Scientist: The target is a DUF7344 domain-containing protein from Haloarcula sp. K1, possibly just one domain: MPEFHADEWSQTIIDYLTDADDRTASLDALIEHIIDQETNAVAPDRETVTYEVVHACLPTLAESGVVTFDERTETITYRPPPAR

The starting design is a 94-residue minibinder: SNKVIKEFVRYLKKQHAKFYPGKKLLNRTFSRMGNKVINAKTDKEMRKAIRKLHKVVGTKEFFKQLRKWSKEQGFSEEETQRLAKLFEDIFAEN

Backbone model:
């Protein structure tokens, strides 16, 4: 079985947010972007992408301080890395 | 059978909610994935939905839950192994 693409989607998330107005996007827009970026013949379905993004990608990015994820509004905001 | 598969998926939905209490979005997403198995109209659709569910559950946890559920249902070891083999065959499909 192929591995989940969580690391690739994490970079896609960062790229999308850094280009977005106010560095903010809804979860729905982010999932649609990930799906639209997939070019291989075995593109993952929306629920699988949503599950992995919510379960793995966003918690990892939030723990490292790269994003904030507000589950109530389903909104993600890019945070610049903290200063040294 | 399809009926047994669907009953197991209902069990998985319940187990997911117990494992992730308060994770509303995650539980809702998992429930939707499970419902694609339960509400599937064809065997092909059901097997495809099972493979997607397997991807997010993982092989180790999937079979751990299957054996736990089978024991609770009173299935014999032979019945449990037949069911495990059925899922292994589904997972091996592309």
């Amino acid at each position: 079985m192929p591995e989940f693409h969580a690391d690739e989607w994490s970079q896609t998330i960062i790229d999308y947010l850094t280009d977005a107005d106010d560095r903010t996007a809804s979860l729905d827009a982010l999932i649609e972007h990930i799906i639209d970026q997939e070019t291989n013949a075995v593109a993952p379905d929306r629920e699988t992408v949503t599950y992995e993004v919510v379960h793995a990608c966003l918690p990892t990015l939030a723990e490292s301080g790269v994003v904030t994820f507000d589950e109530r509004t389903e909104t993600i905001t890019y945070r610049p890395p903290p200063a040294r | 059978s399809n009926k047994v598969i669907k009953e197991f998926v209902r069990y998985l939905k319940k187990q997911h909610a117990k494992f992730y209490p308060g994770k509303k979005l995650l539980n809702r997403t998992f429930s939707r994935m499970g419902n694609k198995v339960i509400n599937a109209k064809t065997d092909k659709e059901m097997r495809k939905a099972i493979r997607k569910l397997h991807k997010v559950v993982g092989t180790k946890e999937f079979f751990k839950q299957l054996r736990k559920w089978s024991k609770e249902q009173g299935f014999s070891e032979e019945e449990t192994q037949r069911l495990a083999k059925l899922f292994e065959d589904i997972f091996a499909e592309n």

Where does it sit?

Colleague: Against the target's helical stretch from Glu47 to His55, and nearby Leu27, Asp45 and Glu74. All structures and outcomes here are computed predictions, not measurements.

Scientist: Each round alters the best design so far, the reference. Tell me if swapping binder Tyr20 to Met and Leu25 to Glu compromises predicted binding.

Colleague: Yes, predicted binding suffers greatly. Tyr20 hydrogen-bonds to target His55, and Leu25 rests against target Leu27, Val54 and Glu74; the variant has no reliable placement. Losing that bond or putting an acid beside Glu74 could be responsible.

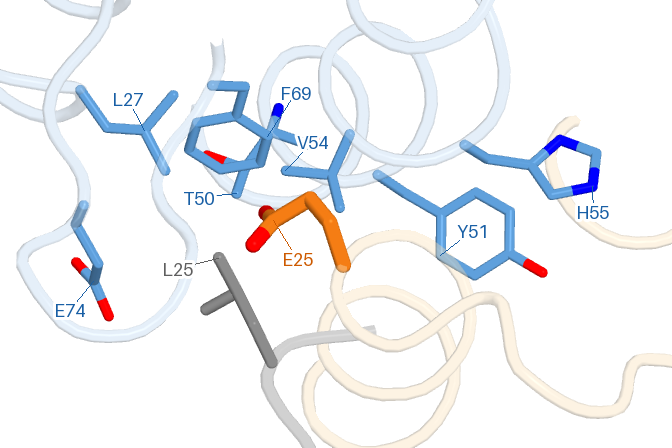
Leu25 to Glu overlaid on the reference pose, old side chain gray, new orange, and target residues including Val54 and Glu74 blue. Only one of the repeated predictions is pictured each time, with dashes for its possible hydrogen bonds; the text follows the consensus of the predictions, so the two can differ.

Scientist: Relative to the reference, would Leu26 to Thr be expected to raise or lower binding?

Colleague: Lower it sharply, most likely. Leu26, in binder helix 2, nestles against target Tyr51, Val54 and His55. With the smaller, more polar threonine, docking becomes uncertain.

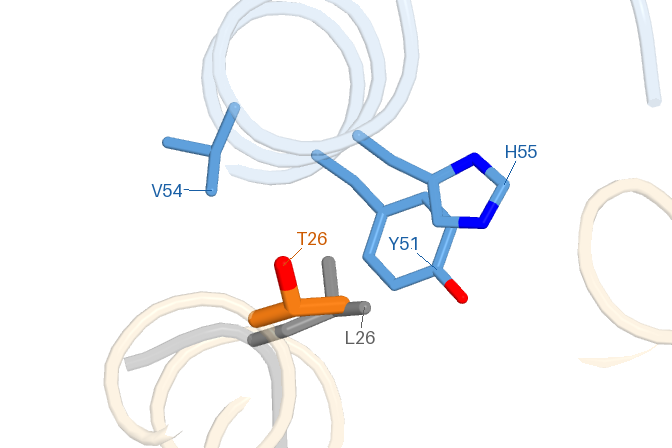
Leu26 to Thr beside target Tyr51, Val54 and His55.

Scientist: Summarise the consequence of Lys14 to Arg with Lys36 to Met.

Colleague: Enhanced predicted binding, so both carry forward. Position 14 makes no lasting target contact either way, while 36 trades a salt bridge with target Glu47 for packing against it. Binder Met33 gains target Tyr51, and binder Lys52 and Lys55 form salt bridges with Glu47 and Asp45, respectively. Neither swap can be credited alone.

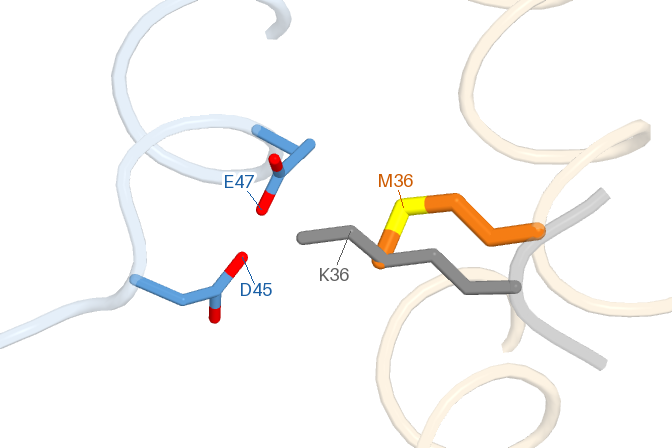
Lys36 to Met beside target Asp45 and Glu47.

Scientist: Does Leu26 to Gln with Met33 to Tyr render the binder less effective?

Colleague: Yes, far less in the prediction. Both original side chains touch target Tyr51, and no dependable pose remains. Added polarity at 26 or bulk at 33 may spoil that fit.

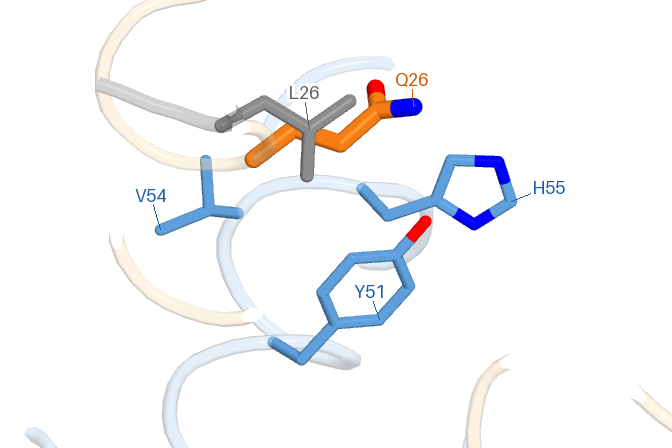
Leu26 to Gln overlaid on the reference pose, with target Tyr51, Val54 and His55.

Scientist: Tell me if His16 to Ile, Arg28 to Thr and Val56 to Ile compromise predicted binding.

Colleague: Yes, severely, as modelled. In the reference, His16 hydrogen-bonds to target Tyr51, Arg28 pairs with target Glu74, and Val56 touches target Thr48 and Tyr51. The variant's placement is uncertain, perhaps because two polar anchors go together.

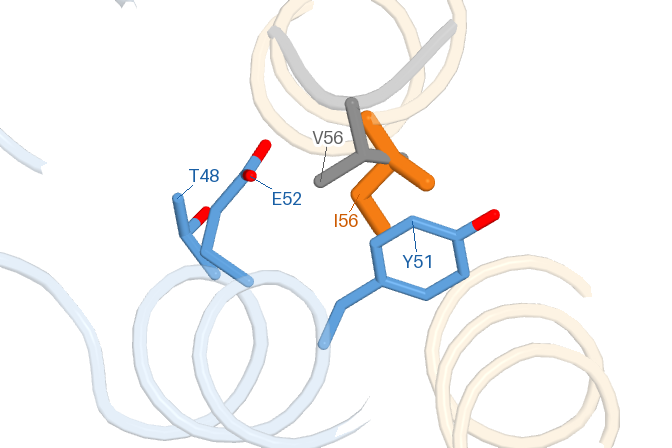
Val56 to Ile overlaid on the reference pose, with target Thr48, Tyr51 and Glu52.

Scientist: Would Phe30 to Leu be expected to raise or lower binding?

Colleague: Lower it greatly, most likely. Phe30, in helix 2, lies against target Tyr51, whereas leucine gives no convincing pose. Ring-to-ring packing may matter here.

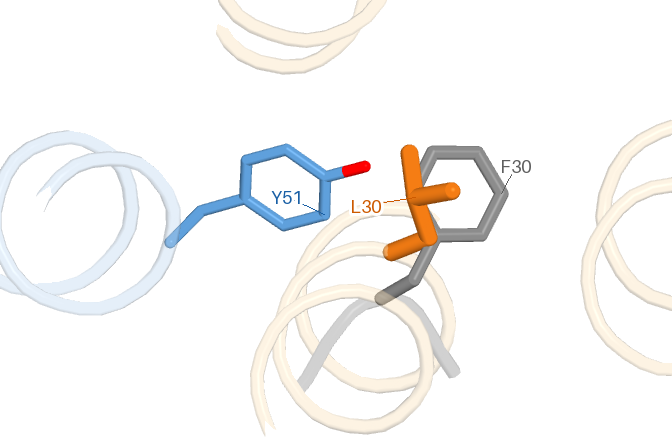
Phe30 to Leu overlaid on the reference pose, with target Tyr51.

Scientist: Summarise what Thr29 to Ile does to binding.

Colleague: Greatly reduced predicted binding. Thr29 touches target Thr50 and Tyr51. Isoleucine keeps the branching and drops the hydroxyl, and this variant has no trustworthy placement. The contacts don't explain why.

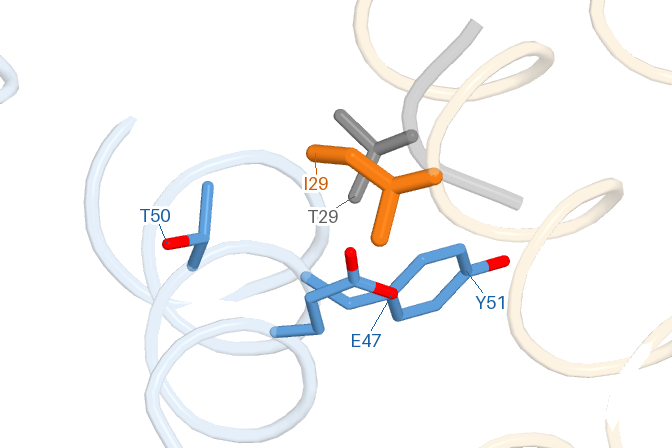
Thr29 to Ile beside target Glu47, Thr50 and Tyr51.

Scientist: Does Leu25 to His make the binder less effective?

Colleague: Yes, much less, by prediction. Leu25 now meets target Val54, Phe69 and Glu74; histidine leaves the docking unresolved. A flat, polar ring probably suits this largely greasy patch poorly.

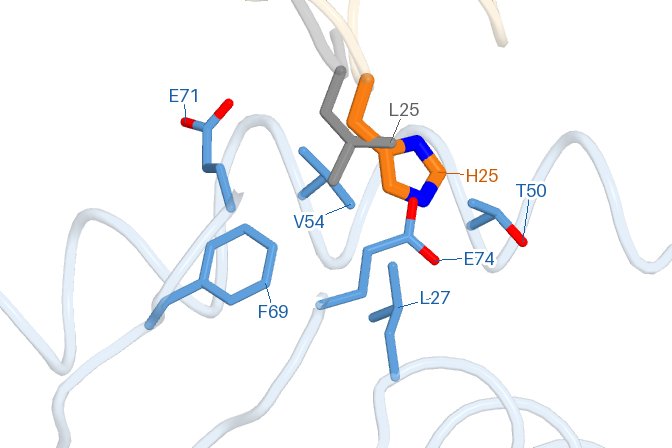
Leu25 to His beside target Val54, Phe69 and Glu74.

Scientist: Tell me if Phe30 to Met is expected to compromise binding.

Colleague: Yes, predicted binding falls. Methionine still touches target Tyr51, but binder Lys55 loses target Asp45 and Thr48. Its flexible chain may imitate the ring better than leucine does, though imperfectly.

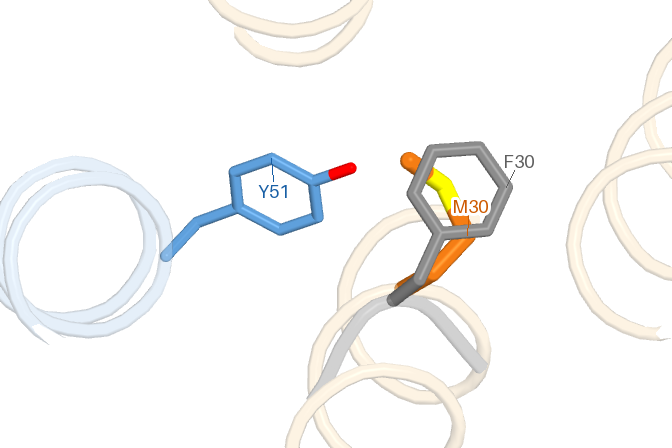
Phe30 to Met beside target Tyr51.

Scientist: Against the reference, is Leu25 to Ile predicted to raise or lower binding?

Colleague: Raise it, most likely, making this the new reference. Isoleucine keeps target Val54, Phe69 and Glu74 and adds Leu27 and Glu71, suggesting a snugger fit. Binder Thr29 gains target Glu47, although Met33 loses target Tyr51 and the Lys52 and Lys55 salt bridges disappear.

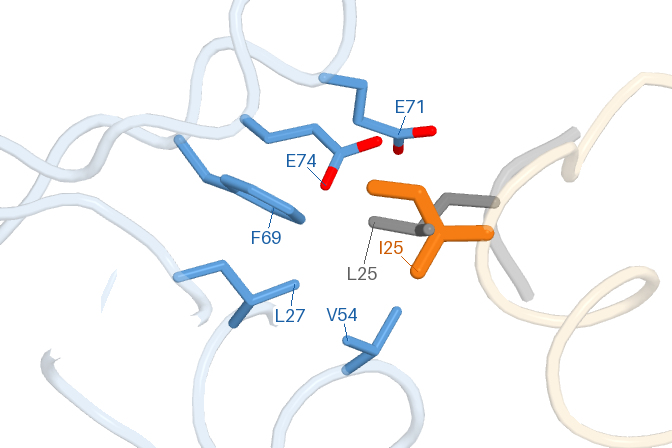
Leu25 to Ile beside target Leu27, Val54, Phe69, Glu71 and Glu74.

Scientist: Do Leu26 to Met, Arg28 to Tyr and Lys52 to Phe render it less effective?

Colleague: Yes, far less, as computed. The originals meet the target's Tyr51 patch, Glu74 and Asp45, respectively, and the variant cannot be placed reliably. Removing two positive charges facing acids is a plausible cause.

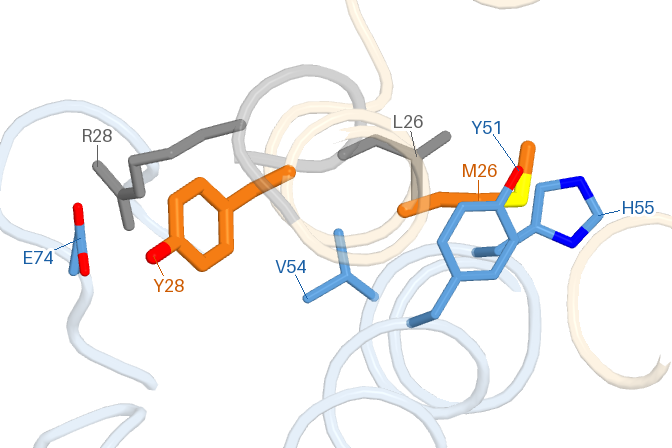
Arg28 to Tyr and Leu26 to Met overlaid on the reference pose, with target Tyr51, Val54, His55 and Glu74.

Scientist: Summarise the effect of Leu26 to Ala.

Colleague: Reduced predicted binding. Alanine only grazes target Tyr51, Val54 and His55, which leucine covers, and binder Tyr20 loses its hydrogen bond to His55. A methyl group probably underfills the space.

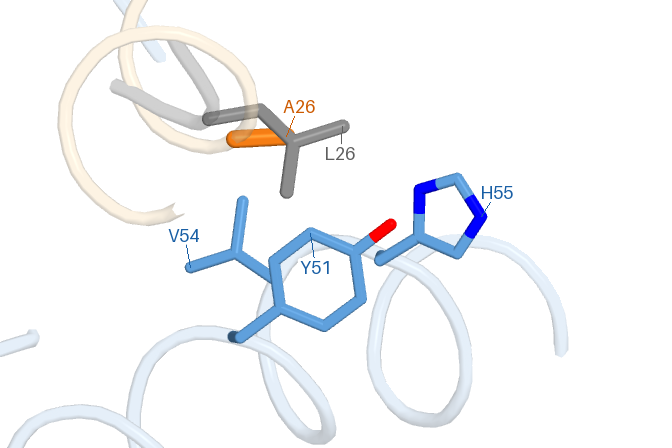
Leu26 to Ala beside target Tyr51, Val54 and His55.

Scientist: Tell me if Arg28 to Ile compromises modelled binding.

Colleague: Yes, the predicted loss is large. Arginine's salt bridge to target Glu74 vanishes, and isoleucine finds no stable partner. This lone swap suggests the charge pair is an important anchor.

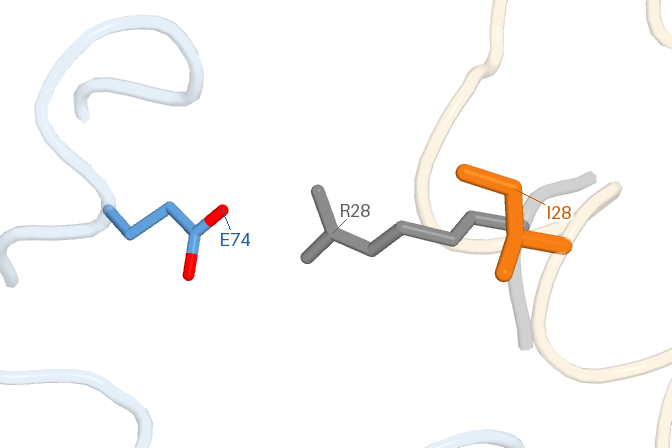
Arg28 to Ile beside target Glu74.

Scientist: Would Phe19 to Tyr with Ile25 to Leu be expected to raise or lower binding?

Colleague: Lower it, most likely. Position 19, in helix 1, has no persistent target contact with either ring. Leucine keeps only target Val54 and Phe69, and binder Thr29 loses target Glu47. Regaining Met33's contact with target Tyr51 and Lys52's bridge to Glu47 apparently doesn't compensate.

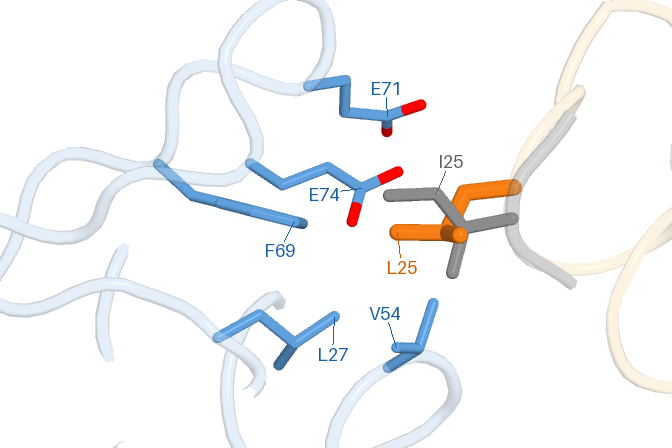
Ile25 to Leu beside target Leu27, Val54, Phe69, Glu71 and Glu74.

Scientist: Summarise the consequence of Leu26 to Lys, Arg28 to Val and Lys52 to Ile.

Colleague: Much weaker predicted binding, with no credible pose. A charge replaces the leucine against target Tyr51, while target Glu74 and Asp45 lose positive neighbours. Any of these could contribute.

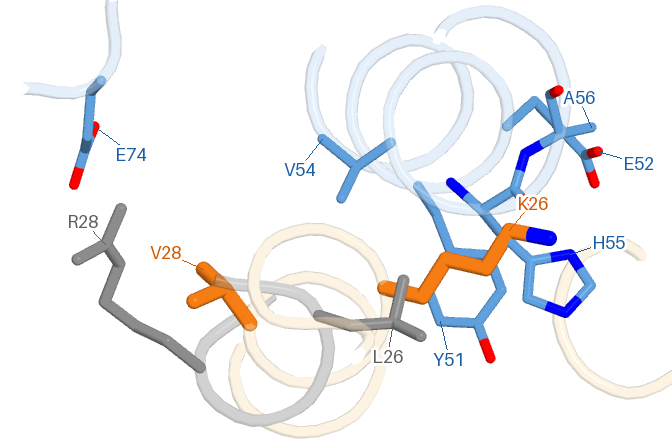
Arg28 to Val and Leu26 to Lys overlaid on the reference pose, with target Tyr51, Val54, His55 and Glu74.

Scientist: Do Phe19 to Tyr, Ile25 to Leu and Thr29 to Ile render the binder less effective?

Colleague: No, more effective in the prediction, and all three carry forward. Position 29 keeps target Thr50 and Tyr51 and trades Glu47 for Val54, a natural hydrophobic partner. Leu25 holds target Val54, Phe69 and Glu74, giving up Leu27 and Glu71. Binder Met33 regains Tyr51, and the Lys52 and Lys55 bridges return.

Only Ile29 separates this from the losing Tyr19 and Leu25 pair, so it helps here. Yet only Tyr19 separates it from the earlier, unsuccessful Thr29 to Ile variant. The two swaps seem to depend on each other, for reasons the contacts don't reveal.

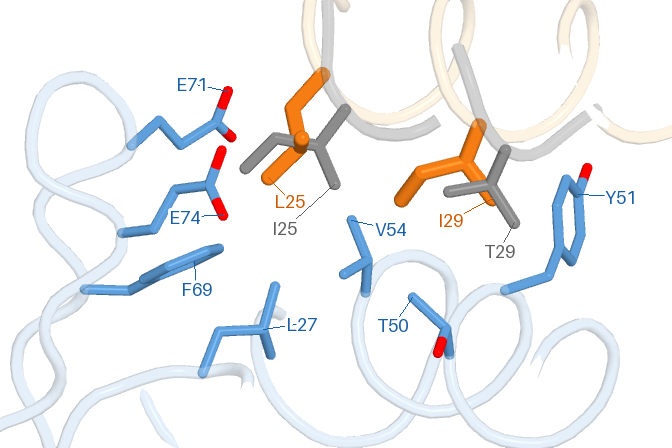
Ile25 to Leu and Thr29 to Ile beside target Thr50, Tyr51, Val54, Phe69 and Glu74.

Scientist: Tell me if Leu25 to Arg with Met36 to Ile compromises predicted binding.

Colleague: Yes, heavily, as modelled. Arg25 exchanges leucine's packing for salt bridges to target Asp28 and Glu74, and Ile36 scarcely reaches methionine's partner, target Glu47. Binder Lys23 and Arg32 gain bridges too, but Arg28 loses target Glu74, Ile29 loses Val54 and Met33 loses Tyr51. New charge pairs seem a poor substitute.

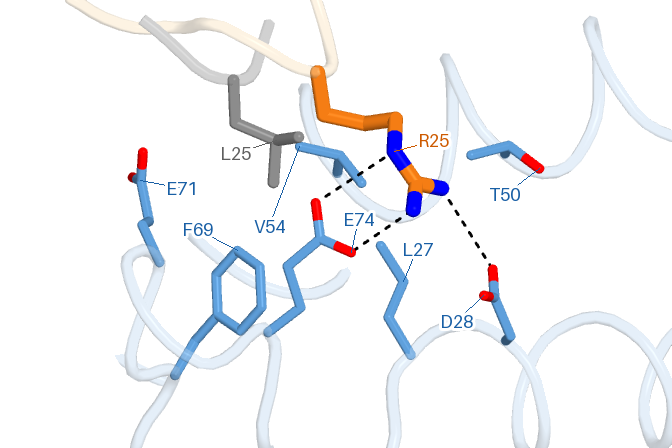
Leu25 to Arg beside target Asp28, Val54, Phe69 and Glu74.

Scientist: Would Leu25 to Asn be expected to raise or lower binding?

Colleague: Lower it greatly, most likely. Asparagine hydrogen-bonds to target Glu74 and the backbone of Glu71, but leaves Val54 and Phe69. Those bonds apparently cannot replace hydrophobic packing.

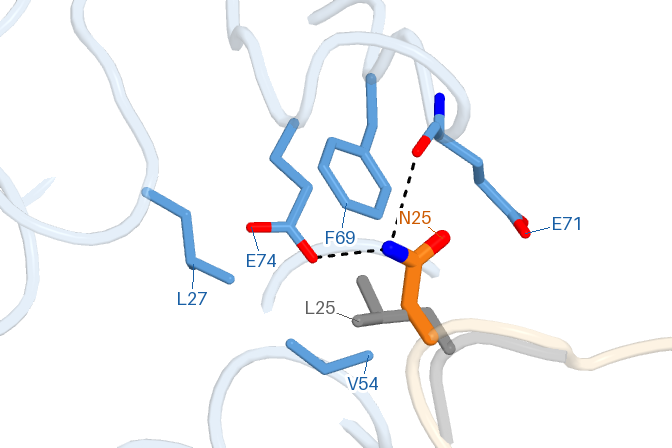
Leu25 to Asn beside target Val54, Phe69, Glu71 and Glu74.

Scientist: Which design comes out best?

Colleague: The one carrying Lys14 to Arg, Phe19 to Tyr, Thr29 to Ile and Lys36 to Met. It has a confidently modelled interface and is predicted to bind far better than the start: SNKVIKEFVRYLKRQHAKYYPGKKLLNRIFSRMGNMVINAKTDKEMRKAIRKLHKVVGTKEFFKQLRKWSKEQGFSEEETQRLAKLFEDIFAEN

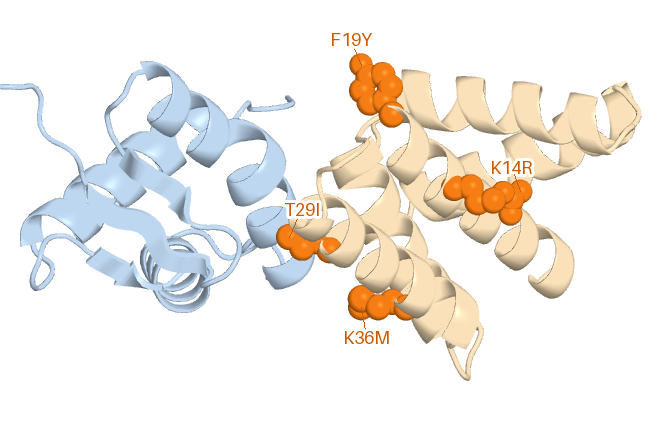
The final complex, target pale blue and binder pale orange, with side chains that differ from the start as orange spheres.

Scientist: So what does this target want from a binder?

Colleague: The predictions favor hydrophobic cover around target Tyr51 and Val54: leucine at binder position 26, phenylalanine at 30, and leucine or isoleucine at 25, depending on the other swaps. Isoleucine at 29 is favored only alongside Tyr19. Binder Met33 and Val56 complete that cover, with Met36 against target Glu47.

Around it, the best model keeps hydrogen bonds from binder His16 and Tyr20 to target Tyr51 and His55, and positive side chains at 28, 52 and 55 facing target Glu74, Glu47 and Asp45. Of these, Arg28 has the clearest support. The predictions argue against removing that arginine, shrinking Leu26, replacing the ring at 30, or putting polar or charged side chains at 25 or 26.